Designing a nanobody against a DUF4174 domain-containing protein

Our target is a DUF4174 domain-containing protein from Winogradskyella, or possibly one domain of it: MKYVVLTLLFSSCLFAQDTNAHLWKERVIIISGNEAARDTIDAQFHRFESQLKELRDRKLVIYRCINKFCVYYDSKSKPKMFNREETSENFSISLFGLDGGKKFSSTEVIESNVIFNLVDSMPMRRQELRNKQN

Our starting binder is a nanobody of 122 residues: QVQLVESGGGLVQPGGSLRLSCAASGFNFEILPMGWYRQAPGKQRELVARFANDDLTEYADSVKGRFTISGDNAKNTVYLQMNSLKPEDTAVYYCNALAVLRGRPFGADYYWGQGTQVTVSS

Predicted structure:
Amino acid sequence: MKYVVLTLLFSSCLFAQDTNAHLWKERVIIISGNEAARDTIDAQFHRFESQLKELRDRKLVIYRCINKFCVYYDSKSKPKMFNREETSENFSISLFGLDGGKKFSSTEVIESNVIFNLVDSMPMRRQELRNKQN
Amino acid sequence: QVQLVESGGGLVQPGGSLRLSCAASGFNFEILPMGWYRQAPGKQRELVARFANDDLTEYADSVKGRFTISGDNAKNTVYLQMNSLKPEDTAVYYCNALAVLRGRPFGADYYWGQGTQVTVSS
């Protein structure tokens, strides 16, 4: 219930179009904030910039949003722009699992390993790793 | 790499108009949103307007109805039409663009022009 209400209220215009496309395909990182948070958003994004292999291996994609402008990165194709509702909220980073549920959020910049370790603890991730053995 | 060149600044009287232009050039990049920021003496740089396409623009509240951003994505160029100029619009106006590197995994950075002075004075 909480997941459904949050998804509909908080991100329905932006995330309904793009996060539904990710269900059971990719895990989603959303790095977002208002214009005042731009440098913090950039700092967080750059913590993932050198982690392409780790992102791909965990099926992670990234949305980078400053106010109503969002850019989507899947590390395979060129980034795409789209819009969302403008926000007065400052910086946040969130992780959504394969089921579309929010698994993590922070209002402070985190190291990329925080996300990777959390993903590695998930049942679907453990199944992925078992499927790669031998 | 990516170079942003602004033009069109100058001195105008209150109520006047100016049109700023910014062209991005470079090698192996794609430009996503472009925009204009301004910085008055002693103040922080602030967003004025941002353009991605005709349906996706953003304006600071202080310029809505007076300034219009537009662009030509084929030319990597953005324009700022500034009407009904006021003394408080006096600032250096900076072009800004998010550029995505072709051939580099997961690369995107903001680039800035040198700025063009706009002065509104009677």

Let's begin with the site, numbering each chain sequentially rather than by an antibody scheme. The target's helices present charged residues, including E35, R38 and E49, while its strands offer I66, F69, V71 and M81. Nearby lie a loop running from S75 to P79 and a largely hydrophobic patch around F45, L52, L55, I62 and Y73.

The starting binder puts F106, from CDR3, on that patch. Its CDR1 and CDR2 cover target F69 and M81, and its Y37 and R50 meet target E35. Everything I say about binding comes from computation, and neither the structures nor the outcomes have been measured.

Variant 1. We start with E58Y+A108I. Binder E58, in CDR2, hydrogen-bonds to target N67, lies against K68 and F69, and sits near the like-charged E86. Binder A108, in CDR3, touches target Y73. When we assess binding, the variant is predicted to bind far less strongly than the starting design, which remains the running best. The binder cannot be placed reliably, so we have no new contacts to read. Either larger side chain might crowd the interface, but we can't tell which.

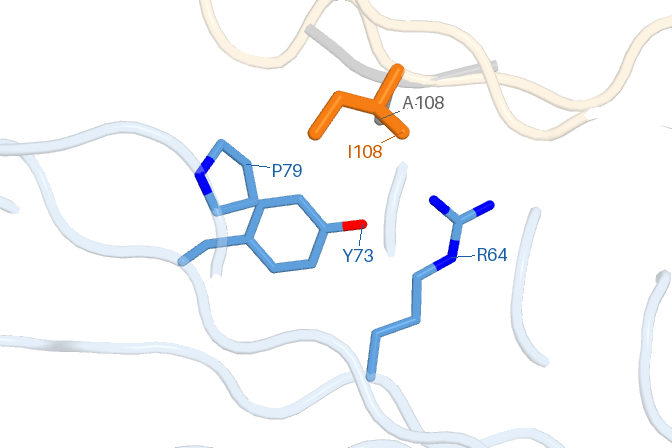
The A108I replacement beside target R64, Y73 and P79, with the old side chain in gray, the new one in orange and target residues in blue. Dashes in these pictures mark polar contacts in a single prediction; the discussion ignores those that don't recur across predictions.

Variant 2. Next comes N28T+P105Y. Binder N28, in CDR1, has no lasting contact with the target, while P105, in CDR3, rests on target L52. Predicted recognition of the target is better, and this becomes the running best. T28 still finds no steady partner, but Y105 lies along the target loop at S75, K76, S77 and K78. Tyrosine's broad ring and polar tip suit a stretch of serines and long lysine side chains. That makes it the likelier contributor, although the two replacements arrive together.

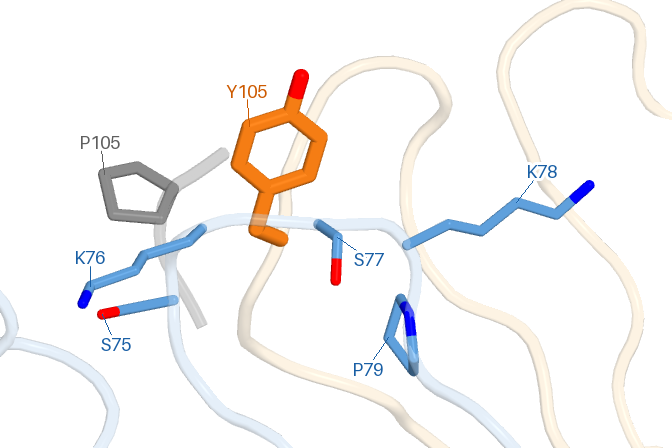
P105Y beside the target loop from S75 to P79, with the old binder laid onto the new pose.

Variant 3. Now take F106V+Y110W, both in CDR3. Binder F106 nestles among target F45, F48, E49, L52, L55, I62 and Y73, and binder Y110 leans on target R38 and D42. The pair leaves the modelled hold on the target looser than in the running best, so neither is kept. V106 reaches only L52, while W110 touches R38 and I66. Valine is probably too short to fill the space the ring occupied, though the tryptophan may also carry a cost.

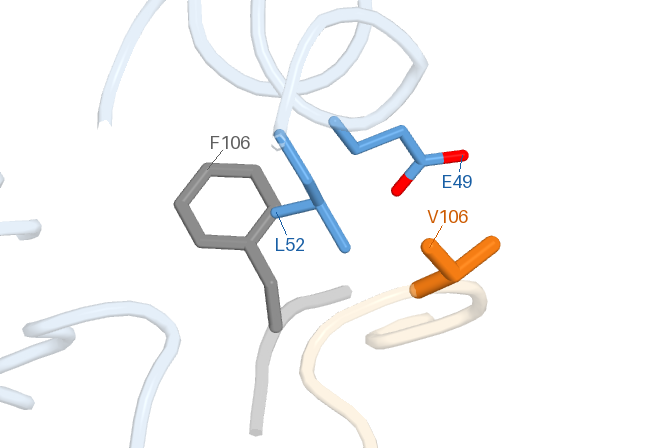
F106V with target E49 and L52, the old binder superimposed on the new pose.

Variant 4. Consider R50F+F106N. Binder R50, in CDR2, forms a salt bridge with target E35 and lies against F69, while binder F106 occupies the hydrophobic patch. Predicted affinity is far lower than for the running best, and we set the variant aside. No dependable bound arrangement emerges. From chemistry alone, I would suspect both the loss of a charge pair and the placement of a small polar amide among nonpolar side chains.

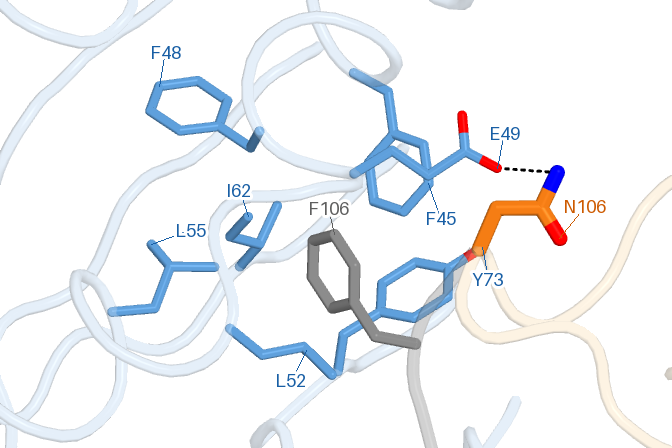
F106N among target F45, F48, E49, L52, L55, I62 and Y73.

Variant 5. Here we have P33F+L98D. Binder P33, in CDR1, contacts target F69 and M81, while L98, in CDR3, only grazes target R64, V71 and Y73. So here's the deal: this variant is predicted to bind better, and both replacements enter the running best. F33 meets the same F69 and M81 with a larger, aromatic surface, and D98 forms a salt bridge with R64. The backbone of binder G107 also gains a hydrogen bond to target Y73, while binder D109 loses one to target H46. Fuller packing or the new charge pair could explain the gain, and this comparison doesn't separate them.

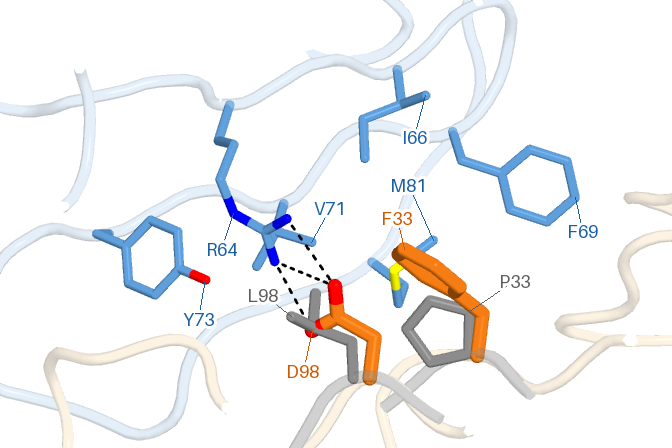
P33F+L98D with target R64, I66, F69, V71, Y73 and M81.

Variant 6. F106T+G107D changes neighbours in CDR3: the ring in the hydrophobic patch, and the glycine whose backbone bonds to target Y73. The variant is computed to bind less strongly than the running best and is dropped. T106 touches just target L52 and S75. D107 trades the Y73 bond for one to the backbone of target S50, and it lies against the negatively charged E49. A poorly filled patch and repulsion between acids are both plausible costs.

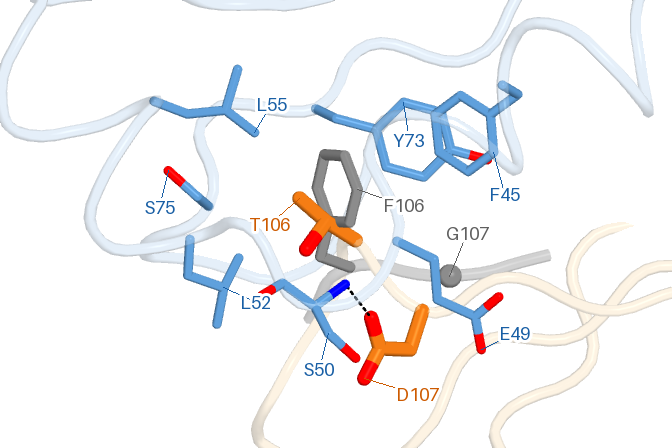
F106T+G107D with target F45, E49, S50, L52, L55, Y73 and S75.

Variant 7. In R50L+G107P, we replace the binder arginine that pairs with target E35, along with that same glycine bonded to target Y73. Modelled recognition is far poorer, so the running best stands. L50 still touches target F69 but cannot make the salt bridge. P107 rests against target E49, and the Y73 bond is gone. Proline restricts the backbone and has no amide hydrogen, so a constrained loop may compound the lost charge pair.

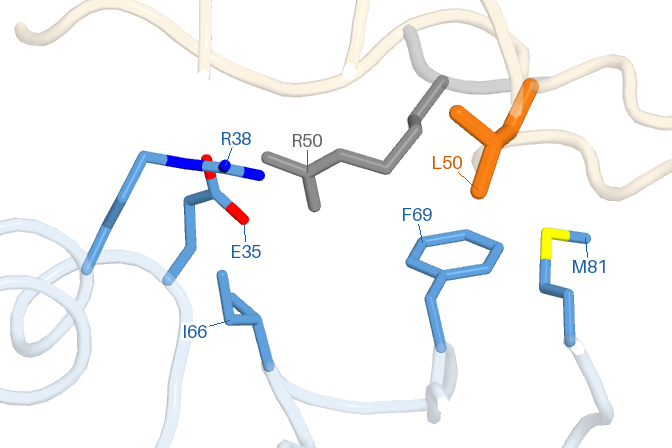
R50L beside target E35, R38, I66, F69 and M81.

Variant 8. Now look at N53S+D98L. Binder N53, in CDR2, has no regular partner on the target, and binder D98, which returns to its original leucine, has the salt bridge to target R64. The pair leaves the predicted hold tighter, giving us a new running best. S53 likewise makes no lasting contact, while L98 lies against R64. The backbone of binder A108 now hydrogen-bonds to R64 and binder R50 reaches target I66, although the bond from binder G107 to target Y73 disappears. The salt bridge therefore looks dispensable, perhaps because R64 finds another partner. In hindsight, F33 seems the likelier source of the gain in variant 5.

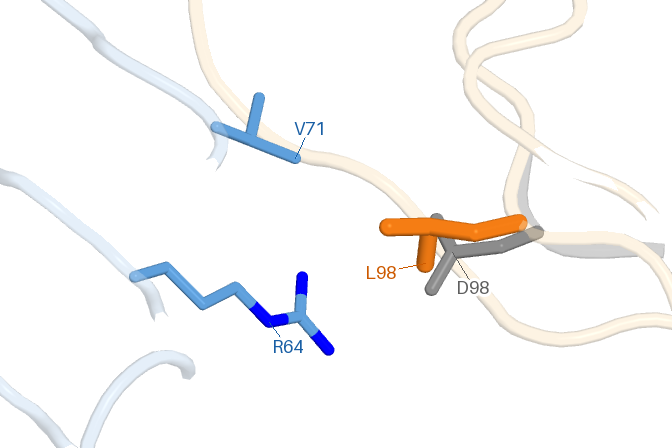
D98L next to target R64 and V71.

Variant 9. R50K+F106L keeps a positive charge at one position and a hydrophobic side chain at the other. Binder R50 currently contacts target E35, I66 and F69, and F106 spans the patch. Expected affinity is far below that of the running best, and neither replacement stays. K50 preserves the E35 salt bridge but loses I66. L106 no longer reaches target F45, F48 or I62, and the bond from binder A108 to target R64 goes too. My inference is that shape and reach matter at one or both positions, beyond charge or hydrophobicity.

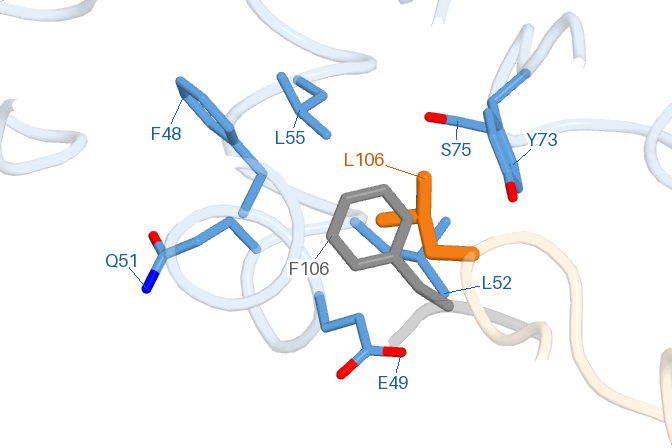
F106L with target F48, E49, Q51, L52, L55, Y73 and S75.

Variant 10. We turn to F51I+Y110L. Binder F51, in CDR2, just brushes target F69, and binder Y110 rests on target R38. Here's how it comes out: the variant is predicted to bind far worse, and we keep the running best. There is no trustworthy model of this complex, and the modest original contacts don't explain so large a drop. F51 might support the shape of CDR2, but that is conjecture.

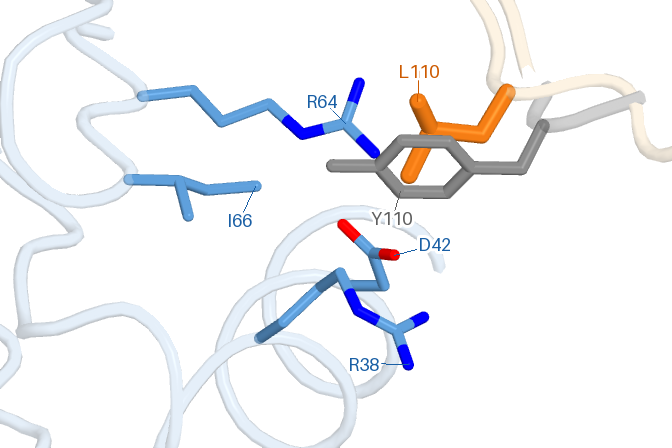
Y110L near target R38, D42, R64 and I66.

Variant 11. Take T57Y+R102D. Binder T57, in CDR2, makes a backbone hydrogen bond to target K68, while R102, in CDR3, has no persistent target contact. The variant is predicted to bind about as strongly as the running best, which stays in place. Y57 keeps the backbone bond, and D102 gains no steady partner. That makes sense if neither side chain contributes much to the interface, since a backbone bond can survive a change of residue.

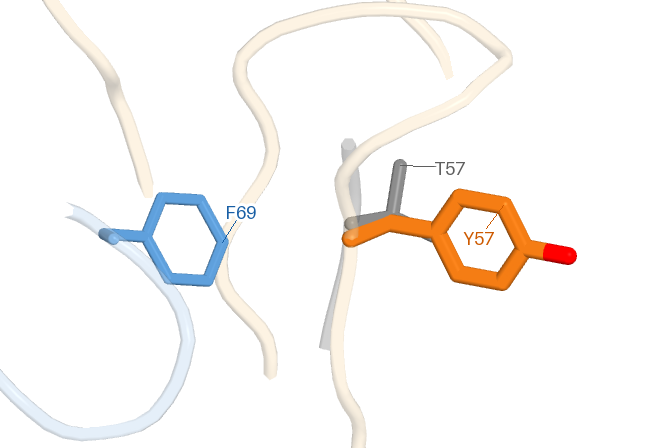
T57Y beside target F69.

Variant 12. F33P+Y105P restores two starting prolines. Binder F33 now covers target I66, F69 and M81, and binder Y105 lines target S75, K76 and S77. Computed recognition is far poorer, so the aromatic residues stay. P33 retains only M81, and P105 makes just glancing contact with target L52 and S75. This supports the idea that the rings supply useful packing, without telling us how much each provides.

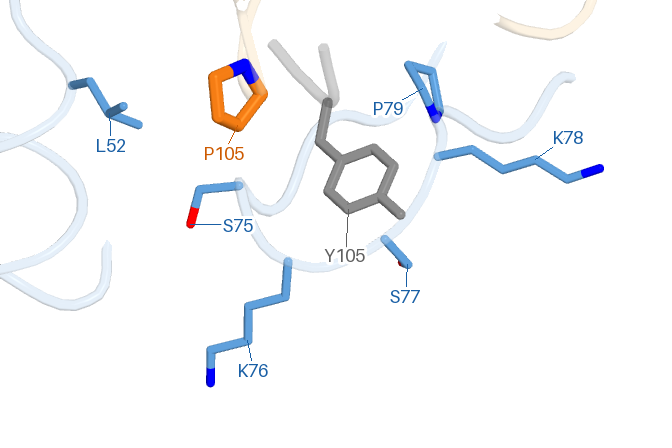
Y105P with target L52 and the loop from S75 to P79.

Variant 13. Next is L56N+L98E. Binder L56, in CDR2, sits against target K68, F69 and N83, and binder L98 against target R64. These replacements leave the modelled hold far looser, and they are not carried forward. E98 makes a salt bridge with R64, but N56 loses K68, and the binder's framework Y37 loses its packing against target E35 and R38. The charge pair apparently cannot offset the lost packing, though either replacement could be responsible.

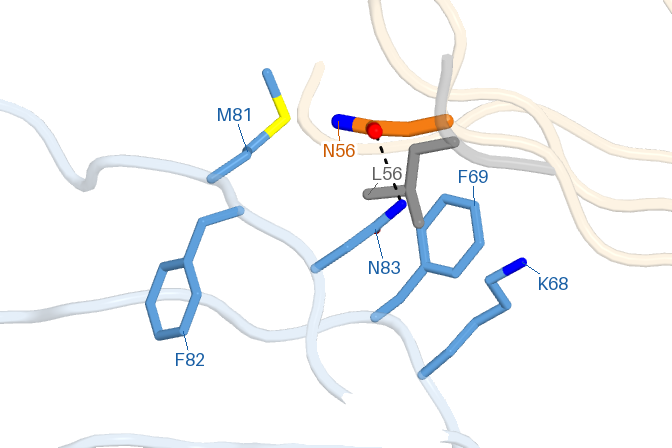
L56N with target K68, F69, M81, F82 and N83.

Variant 14. Consider L32P+R50Y. Binder L32, in CDR1, touches target V71, while binder R50 pairs with target E35 and lies across I66 and F69. Predicted affinity is far lower, leaving the running best unchanged. The binder shifts on the target, with P32 meeting M81 and Y50 keeping only F69. Target E35 loses the salt bridge, its hydrogen bond from binder Y37 and its contact with binder L47. A new salt bridge from binder E58 to target K68 seems not to compensate. Losing the anchor at E35 may drive the shift, or proline may distort CDR1.

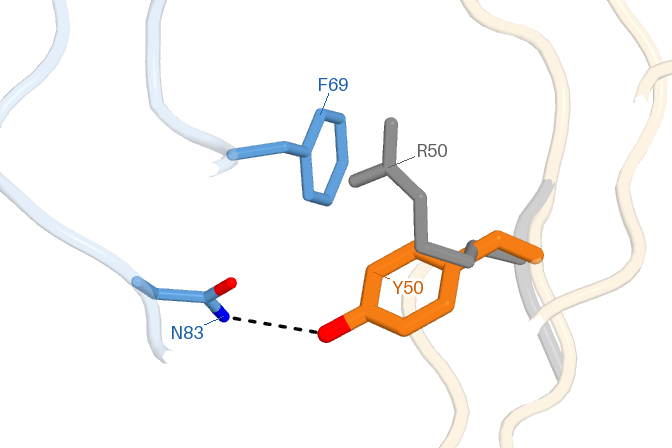
R50Y with target F69 and N83, the old binder overlaid on the new pose.

Variant 15. F106W+Y110D changes the binder's ring in the hydrophobic patch and its tyrosine on target R38. So here's the verdict: the variant is expected to bind worse, and it is not adopted. W106 hydrogen-bonds to the backbone of target E49 and keeps much of the patch, but misses F45 and F48. D110 forms a salt bridge with R38 while sitting close to the target's acidic D42. The bigger ring may fit less well, and repulsion may offset the new charge pair.

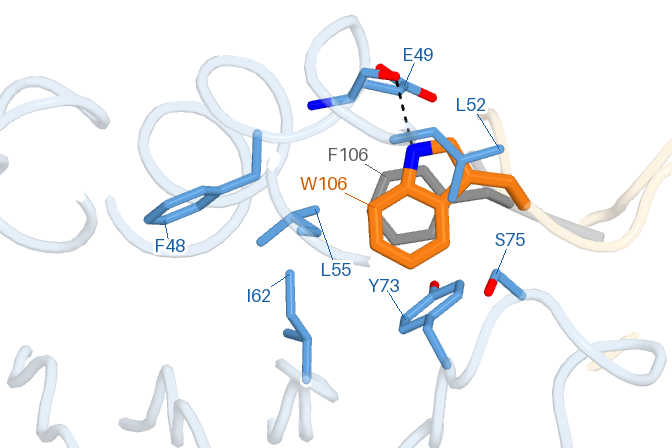
F106W among target F48, E49, L52, L55, I62, Y73 and S75.

The best design overall is variant 8, which carries N28T+P33F+N53S+P105Y relative to the start. It is predicted to bind far better than the starting nanobody, and its interface is modelled with confidence.

Here is its sequence: QVQLVESGGGLVQPGGSLRLSCAASGFTFEILFMGWYRQAPGKQRELVARFASDDLTEYADSVKGRFTISGDNAKNTVYLQMNSLKPEDTAVYYCNALAVLRGRYFGADYYWGQGTQVTVSS

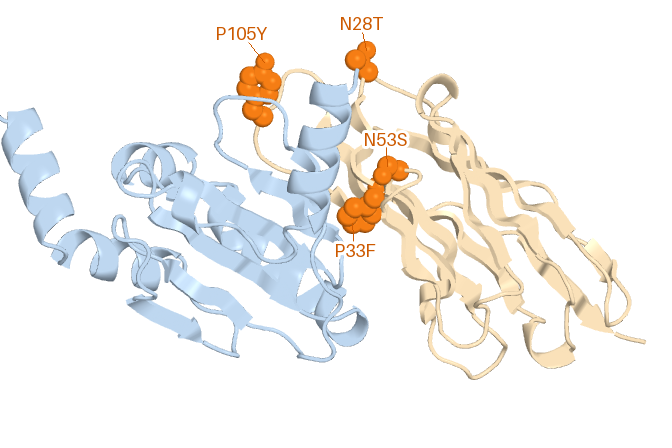
The whole final complex, with the target in pale blue, the binder in pale orange and the side chains that differ from the start as orange spheres.

So what does this target want? The predictions favor aromatic binder residues in three places: phenylalanine at 106 for the hydrophobic patch, phenylalanine at 33 over target I66, F69 and M81, and tyrosine at 105 along target S75 to S77. They favor arginine at binder position 50, joining framework Y37 around target E35. They also support keeping binder L32, L56, L98 and Y110 for packing, with small residues at 107 and 108. Binder positions 57 and 102 appear more tolerant.

Because the replacements come in pairs, these individual assignments remain inferences. Still, every variant that replaces binder R50, F106 or Y110 is predicted to bind worse, even with similar chemistry. The predictions also argue against adding acids beside target E49 or D42, and against giving up well-fitted packing just to gain a salt bridge.